A cysteine from the classic heme-attachment motif of c-type cytochromes sits within this binding site, among methionines, valines and a few charged side chains. The target is a cytochrome c domain-containing protein from Pseudomonadota, and the binder is a 116-residue nanobody.

Target sequence: MFLTQSFQLRSWGVFLGMWICALSQGHAADVKAGQVKAGMCATCHGANGLSTMPNAPHLAGQPAIYIEEQLKQYRSGKRSNEVMAVMAKPLTDKEIEDLAAWYASIPIEVGQPR

Starting nanobody: EVQLQASGGGLVQAGGSLRLSCAASRSLSSLIYMGWYRQAPGKQRELVASIHENGDTYYPDSVKGRFAISRDNAENTVYLQMNSLKPEDTAVYYCNTLSGDLRLFWGQGTQVTVSS

Here is the predicted structure of the unmutated complex.
């Protein structure tokens, strides 16, 4: 009887954990929304994340967590760049996550170095 | 090189309206971004509205629903319509732009004073 009550308490913990996981999945990055939002970045970083601009890096295939952290740092001013600060300032956390997921999803192939 | 001329500031009573203009020396289609900022004495400059080349706009909560940014490509001018003005909106207002070659340009400020 006590063993079954302990199991039920653990089952309740699993249900609570499942609710937490569901909430986490509800905040999951949306690659399609990221692609749409990336339109604001395309002039500098390229429509596919391959930049033709000096001082605008390629974004295609960069790790999502890196892109997310850099955008947040530009927005807060912890990373300095006048242009990226202006571009990042209006971005929400959700939009940053979606942008990061979009660019990270772009496949890249490495050519032979010269 | 982009030159920006901000104008339309002035003295207005609380609850009133003003329309600021930012005239650009280049076609707006060559600009990635235009934004309006304000700076009150002793405070940091803050963004109050922006419009990107794809038409997306942004407003912070402090002005959302009261301020509206718009473009007139024929006049190379960006506007800031400010409604329901409050004394805390008193500041020098600046516009800026980002050109397609990744250069950021600022206009001169225009004073907005809202009296109660």
């Amino acid at each position: 009887m006590f063993l079954t009550q302990s199991f039920q308490l653990r089952s309740w913990g699993v249900f609570l954990g499942m609710w937490i996981c569901a909430l986490s999945q509800g905040h999951a990055a949306d690659v399609k929304a990221g692609q749409v939002k990336a339109g604001m970045c395309a002039t500098c970083h390229g429509a596919n994340g391959l930049s033709t601009m000096p001082n605008a890096p390629h974004l295609a295939g960069q790790p999502a967590i890196y892109i997310e952290e850099q955008l947040k740092q530009y927005r807060s001013g912890k990373r300095s760049n006048e242009v990226m600060a202006v571009m990042a300032k209006p971005l929400t956390d959700k939009e940053i996550e979606d942008l990061a997921a979009w660019y990270a999803s772009i496949p890249i192939e490495v050519g032979q170095p010269r | 090189e982009v030159q920006l001329q901000a104008s339309g500031g002035g003295l207005v009573q609380a609850g009133g309206s003003l329309r600021l203009s930012c005239a650009a020396s280049r076609s707006l289609s060559s600009l990635i971004y235009m934004g309006w900022y304000r700076q009150a004495p002793g405070k940091q400059r803050e963004l109050v509205a922006s419009i990107h080349e794809n038409g997306d706009t942004y407003y912070p909560d402090s002005v959302k629903g009261r301020f509206a940014i718009s473009r007139d490509n024929a006049e190379n001018t960006v506007y800031l319509q400010m409604n329901s003005l409050k004394p805390e909106d008193t500041a020098v207002y600046y516009c800026n732009t980002l050109s397609g070659d990744l250069r950021l340009f600022w206009g001169q400020g225009t004073q907005v004073t809202v009296s109660s």

Every interface here is a computer model, and every effect on binding is predicted from those models rather than measured. Residues are numbered sequentially along each chain, without an antibody scheme.

At the start, the nanobody's CDR1 touches target Thr43 and Val86, CDR2 reaches from Lys37 to Pro90, and CDR3 covers Cys44, Met53 and the helix around Val83. Each step changes the binder in the best design so far, called the reference.

## Step 1: Tyr58 and Asn96

Binder Tyr58 rests on target Pro90, while Asn96 only grazes Val86. The pair p.Tyr58Phe + p.Asn96Arg is predicted to be advantageous and becomes the reference. Phe58 keeps the proline contact, Leu104 gains target Val83, and Arg96 forms a salt bridge with target Glu82, the likeliest source of the gain.

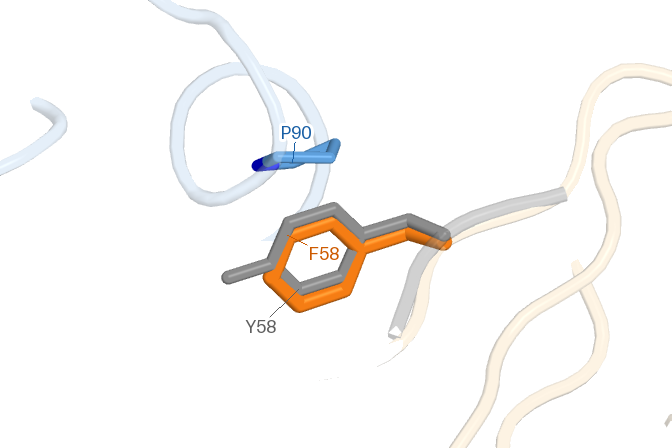
The change p.Tyr58Phe beside Pro90, with the old side chain gray, the new one orange and the target blue. These views use one predicted model apiece and draw its polar contacts as dashes; the text follows the consensus of the predictions, so the two can differ.

## Step 2: His52 and Arg96

In p.His52Asn + p.Arg96Gln, the outgoing histidine hydrogen-bonds to the target's Met40 backbone and touches Met40 and Met87, and the arginine pairs with Glu82. The prediction is severely damaging, with no reliable binding pose. Neutral amides probably replace neither the ring nor the charge.

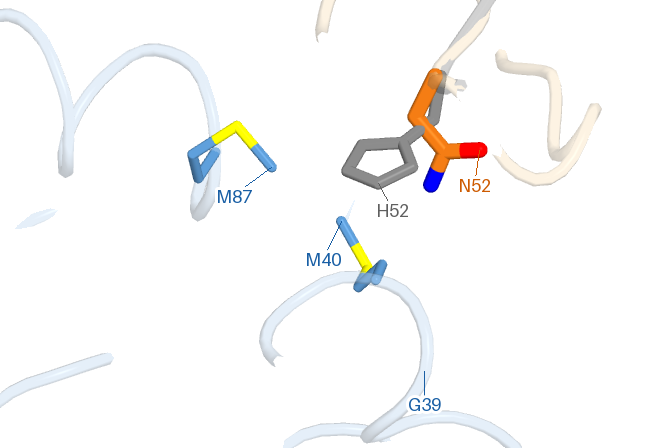
The change p.His52Asn, overlaid on the reference pose near target Gly39, Met40 and Met87.

## Step 3: Tyr33 and Phe58

Next, p.Tyr33Gly + p.Phe58Ser replaces the rings lying against target Val86 and Pro90. This is predicted to be highly damaging. The nanobody cannot be placed confidently, plausibly because such tiny residues leave both nonpolar spots uncovered.

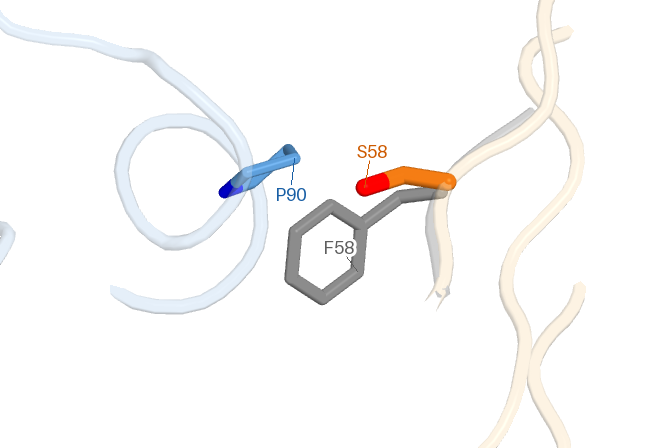
The change p.Phe58Ser, overlaid on the reference pose beside target Pro90.

## Step 4: His52 and Leu104

With p.His52Val + p.Leu104Arg, the binder changes its partner for target Met40 and a leucine spanning target Glu82, Val83 and Val86. The computed effect is severely damaging, and no dependable pose emerges. Valine's side chain cannot hydrogen-bond, and arginine may suit the target valines poorly.

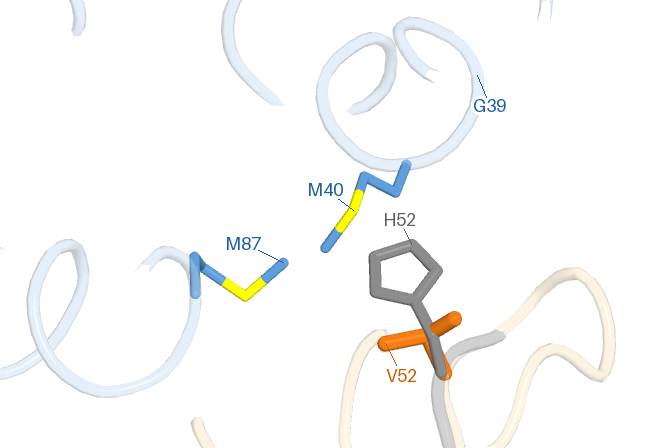
The change p.His52Val, superimposed on the reference pose near target Met40 and Met87.

## Step 5: Asp56 and Phe58

Binder Asp56 forms a salt bridge with target Lys37, and Phe58 covers Pro90. Making p.Asp56Glu + p.Phe58Leu is predicted to be very damaging, leaving the pose uncertain. Charge and hydrophobicity are preserved, so reach or shape may matter.

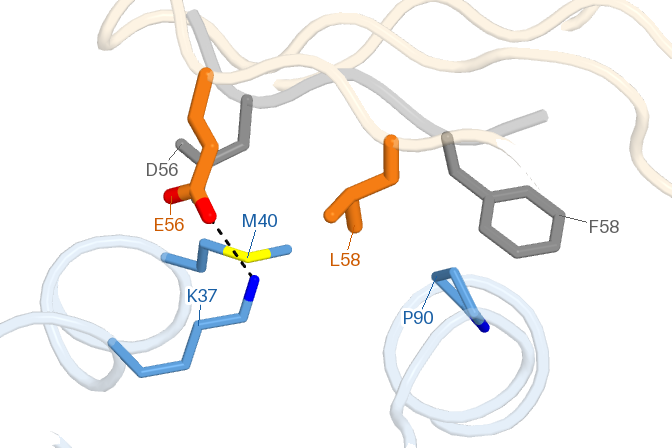
The changes p.Asp56Glu + p.Phe58Leu near target Lys37, Met40 and Pro90.

## Step 6: Tyr33 and Arg96

The pair p.Tyr33Leu + p.Arg96Tyr alters the contacts with target Val86 and Glu82. Modelling finds it strongly damaging and gives no trustworthy complex. Losing either the ring at 33 or the charge at 96 could be responsible.

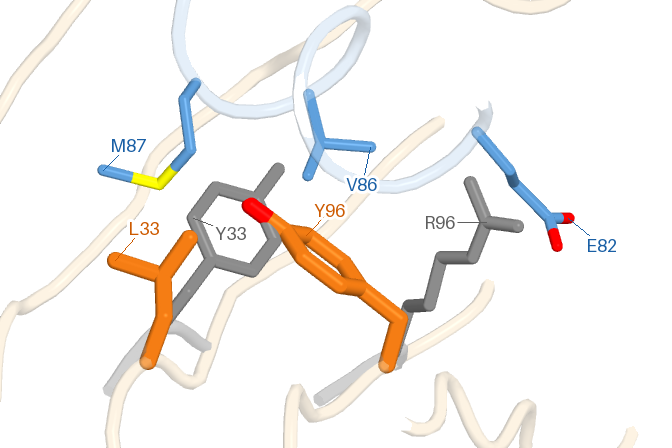
The changes p.Tyr33Leu + p.Arg96Tyr near target Glu82, Val86 and Met87.

## Step 7: His52 and Leu104

Here p.His52Met + p.Leu104Ile revisits the hydrogen bond to target Met40 and the packing around Val83 and Val86. It is predicted to be severely damaging. No clear pose results, perhaps because methionine lacks histidine's donor and isoleucine branches differently from leucine.

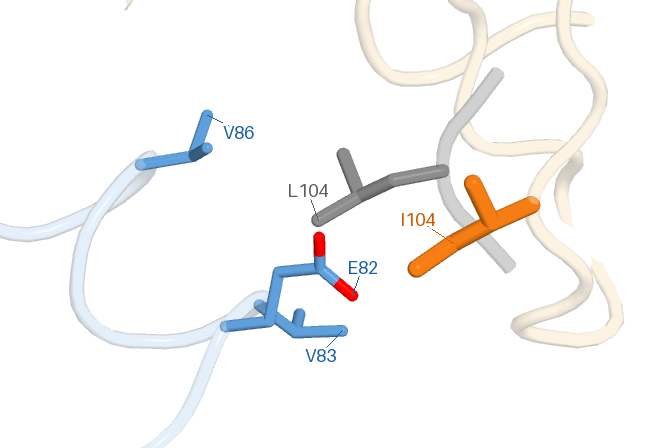
The change p.Leu104Ile beside target Glu82, Val83 and Val86.

## Step 8: Asn54 and Leu102

Binder Asn54 just brushes target Gly39 and Met40, while Leu102 lies against Cys44 and Met53. Together, p.Asn54Ile + p.Leu102Met are predicted to be advantageous and are carried forward. Ile54 now sits against Gly39 and Met40, and Met102 adds target Asn55 and Ala56 to the leucine's contacts. Both plausibly bury more surface.

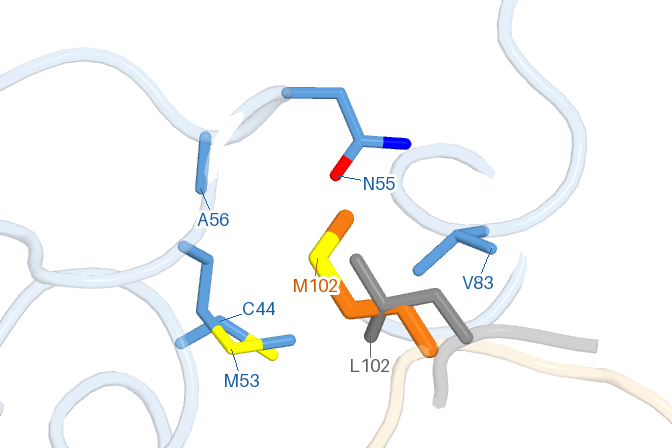
The change p.Leu102Met among target Cys44, Met53, Asn55 and Ala56.

## Step 9: Ile54 and Met102

The changes p.Ile54Asp + p.Met102Leu act on those same contacts, at target Met40 and the Met53 loop. The predicted result is strongly damaging. Asp54 scarcely reaches Met40, and Leu102 loses target Asn55 and Ala56. The loss exceeds the previous gain, suggesting that a charge at 54 carries its own cost.

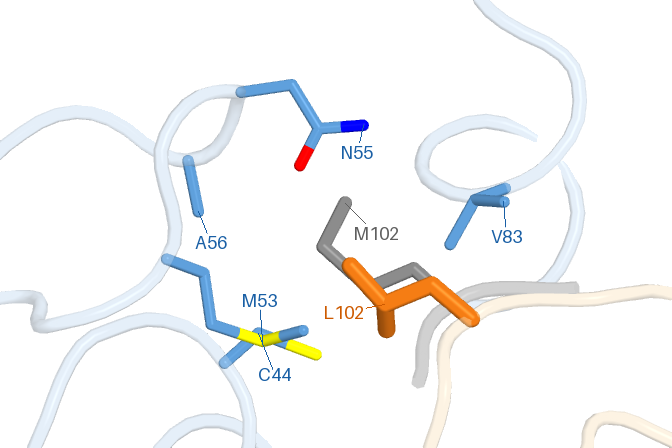
The change p.Met102Leu among target Cys44, Met53, Asn55 and Ala56.

## Step 10: His52, Asp101 and Met102

Binder His52 holds target Met40, Asp101 skims Met53, and Met102 lies along the Met53 loop. The triple p.His52Val + p.Asp101Leu + p.Met102Val is predicted to be highly damaging, without a credible pose. Every His52 replacement has ended this way, although none comes alone.

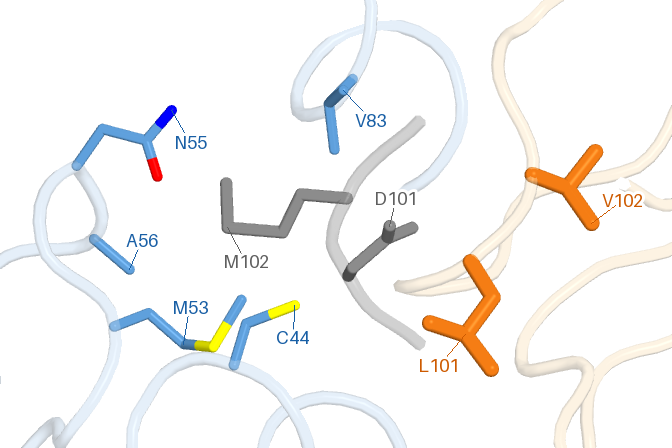
The changes p.Asp101Leu + p.Met102Val, overlaid on the reference pose near target Cys44, Met53 and Asn55.

## Step 11: Ile32 and Ile54

In p.Ile32His + p.Ile54Leu, the first isoleucine touches target Thr43 and Met87, the second Gly39 and Met40. The pair is computed to be damaging. Leu54 keeps both partners, but His32 loses Met87, which may prefer a nonpolar neighbor.

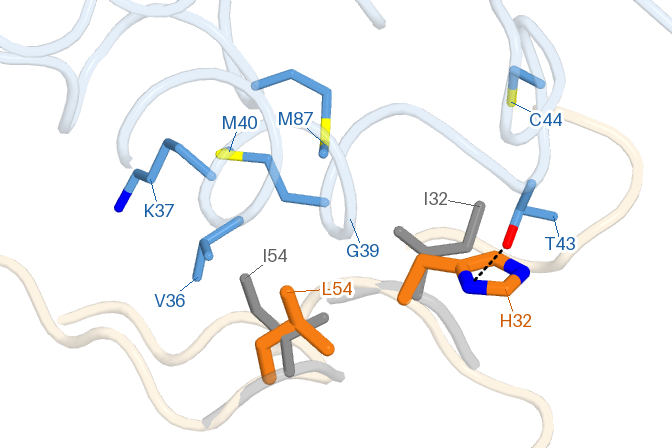
The changes p.Ile32His + p.Ile54Leu near target Gly39, Met40, Thr43 and Met87.

## Step 12: Tyr33 and Phe58

The swaps p.Tyr33Phe + p.Phe58His exchange the rings on target Val86 and Pro90. They are predicted to be tolerated, an essentially neutral result, so the reference stays. Both contacts persist, and His58 adds a hydrogen bond to the Pro90 backbone. The Tyr33 hydroxyl appears dispensable.

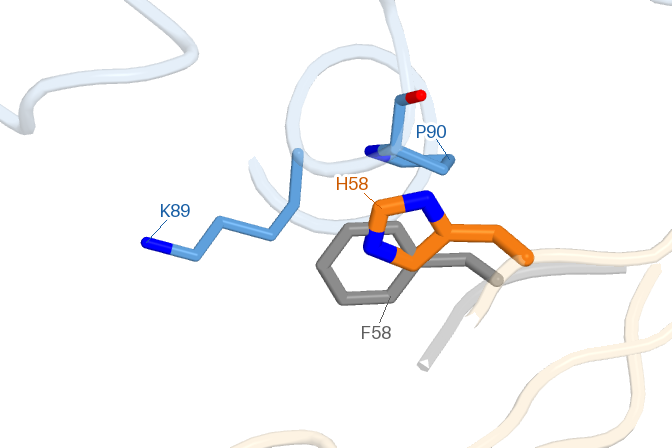
The change p.Phe58His beside target Lys89 and Pro90.

## Step 13: Arg96, Gly100 and Leu104

Binder Arg96 and Leu104 engage the target's Glu82 helix, while Gly100 lightly meets Thr43 and Met53. For p.Arg96Tyr + p.Gly100Asp + p.Leu104Ser, the prediction is severely damaging and the pose unresolved. Removing both charge pairing and nonpolar packing from one helix is a likely cause.

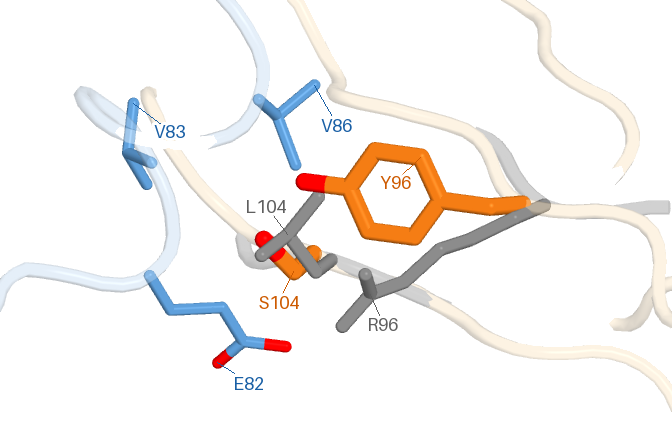
The changes p.Arg96Tyr + p.Leu104Ser near target Glu82, Val83 and Val86.

## Step 14: Phe58 and Arg96

The pair p.Phe58Tyr + p.Arg96Thr, at the contacts with target Pro90 and Glu82, is predicted to be damaging. Tyr58 stays on Pro90 and framework Leu47 gains target Lys89, but Thr96 has no stable partner and Leu104 loses Val83. The missing salt bridge is the simplest explanation.

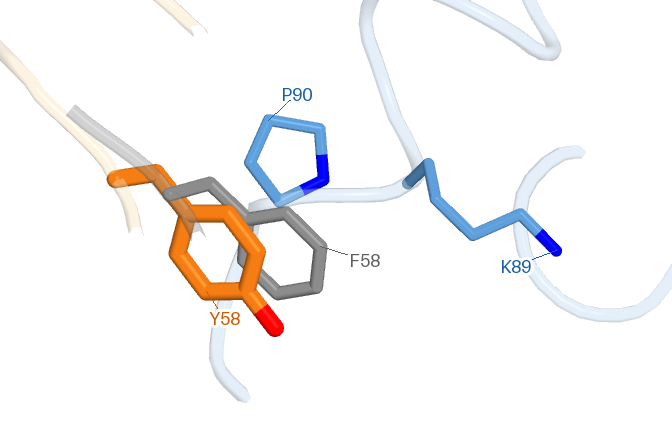
The change p.Phe58Tyr beside target Lys89 and Pro90.

## Step 15: Tyr33, Asp56 and Phe58

Now p.Tyr33Phe + p.Asp56Tyr + p.Phe58Tyr changes the rings on target Val86 and Pro90 and the salt bridge to Lys37. Predicted to be advantageous, it becomes the reference. Phe33 and Tyr58 retain their contacts, while Tyr56 lies against target Lys37 and Met40. That broader packing may outweigh the lost ion pair, though no change is isolated.

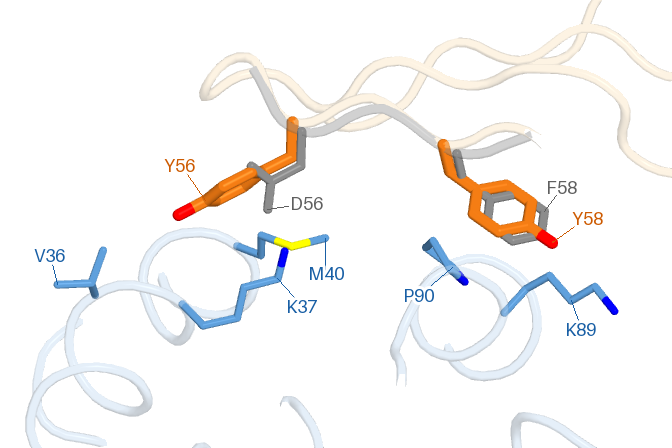
The changes p.Asp56Tyr + p.Phe58Tyr near target Lys37, Met40 and Pro90.

## Step 16: Tyr56 and Arg96

Binder Tyr56 covers target Lys37 and Met40, and Arg96 pairs with Glu82. The modelled effect of p.Tyr56Trp + p.Arg96Asn is damaging. Trp56 keeps both contacts and Phe33 gains target Met87, but Asn96 merely grazes Val86, again implicating the salt bridge.

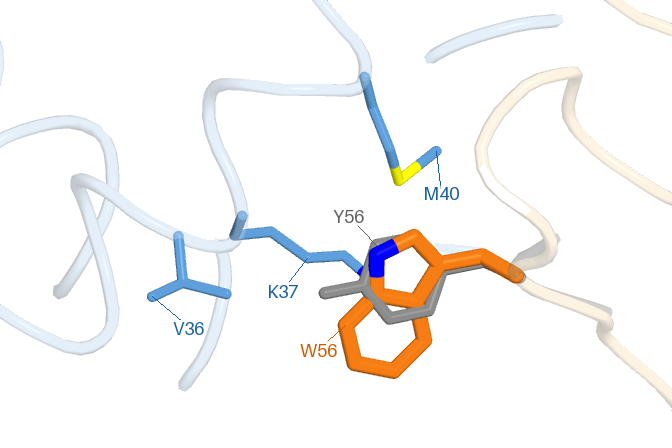
The change p.Tyr56Trp beside target Val36, Lys37 and Met40.

## Step 17: Tyr58, Arg96 and Leu104

With p.Tyr58His + p.Arg96Lys + p.Leu104Phe, the binder alters its hold on target Pro90, Glu82, Val83 and Val86. This is predicted to be damaging. All three positions keep their partners, salt bridge included, while target Met87 trades binder Leu98 for Phe33. The contacts do not clearly explain the loss.

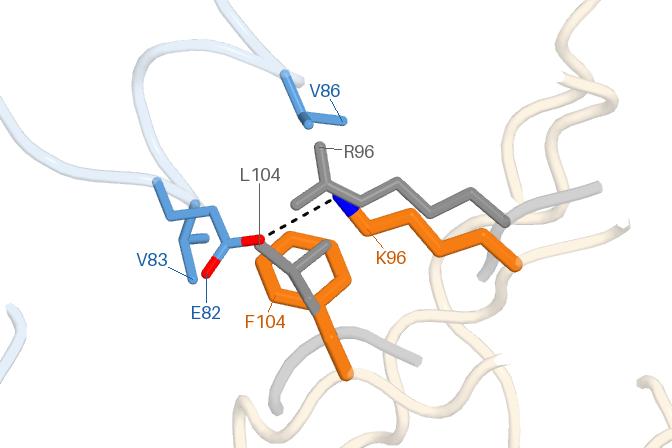
The changes p.Arg96Lys + p.Leu104Phe near target Glu82, Val83 and Val86.

## Step 18: Asp101 and Leu104

Binder Asp101 brushes target Met53, and Leu104 spans Glu82, Val83 and Val86. The pair p.Asp101Asn + p.Leu104Ile is predicted to be strongly damaging. Asn101 remains marginal and His52 regains target Met87, but Ile104 loses Val86. Isoleucine's shape may be at fault, though the lost charge at 101 could contribute.

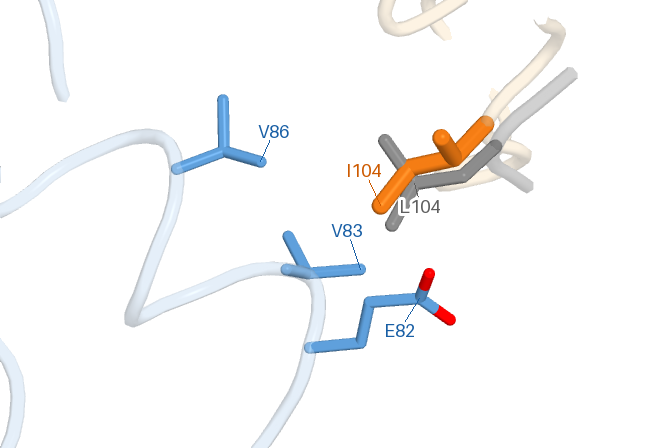
The change p.Leu104Ile beside target Glu82, Val83 and Val86.

## What this target wants

The best design comes from step 15 and carries p.Tyr33Phe + p.Asn54Ile + p.Asp56Tyr + p.Asn96Arg + p.Leu102Met. It is predicted to be far better than the start, with moderate confidence in its interface.

Final sequence: EVQLQASGGGLVQAGGSLRLSCAASRSLSSLIFMGWYRQAPGKQRELVASIHEIGYTYYPDSVKGRFAISRDNAENTVYLQMNSLKPEDTAVYYCRTLSGDMRLFWGQGTQVTVSS

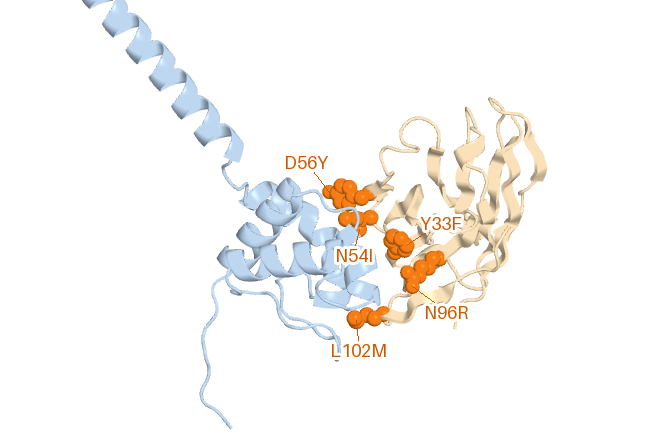
The final complex, with the target pale blue, the binder pale orange and side chains that differ from the start as orange spheres.

The predictions favor broad nonpolar packing with a few polar anchors. Around target Met40, that means binder His52 for its backbone hydrogen bond, a hydrophobic residue at 54 and tyrosine at 56. Along the target's Glu82 helix, they favor arginine at 96, leucine at 104, an aromatic ring at 33 and isoleucine at 32. A ring at 58 suits target Pro90, and a long, flexible methionine at 102 suits the Met53 loop. Binder Glu53 and Leu98 also make contacts but are never varied.

The predictions disfavor replacing His52 or Leu104, neutralizing position 96, stripping the rings from 33 and 58, or putting aspartate at 54. Because changes always come in groups, each single-position preference remains an inference.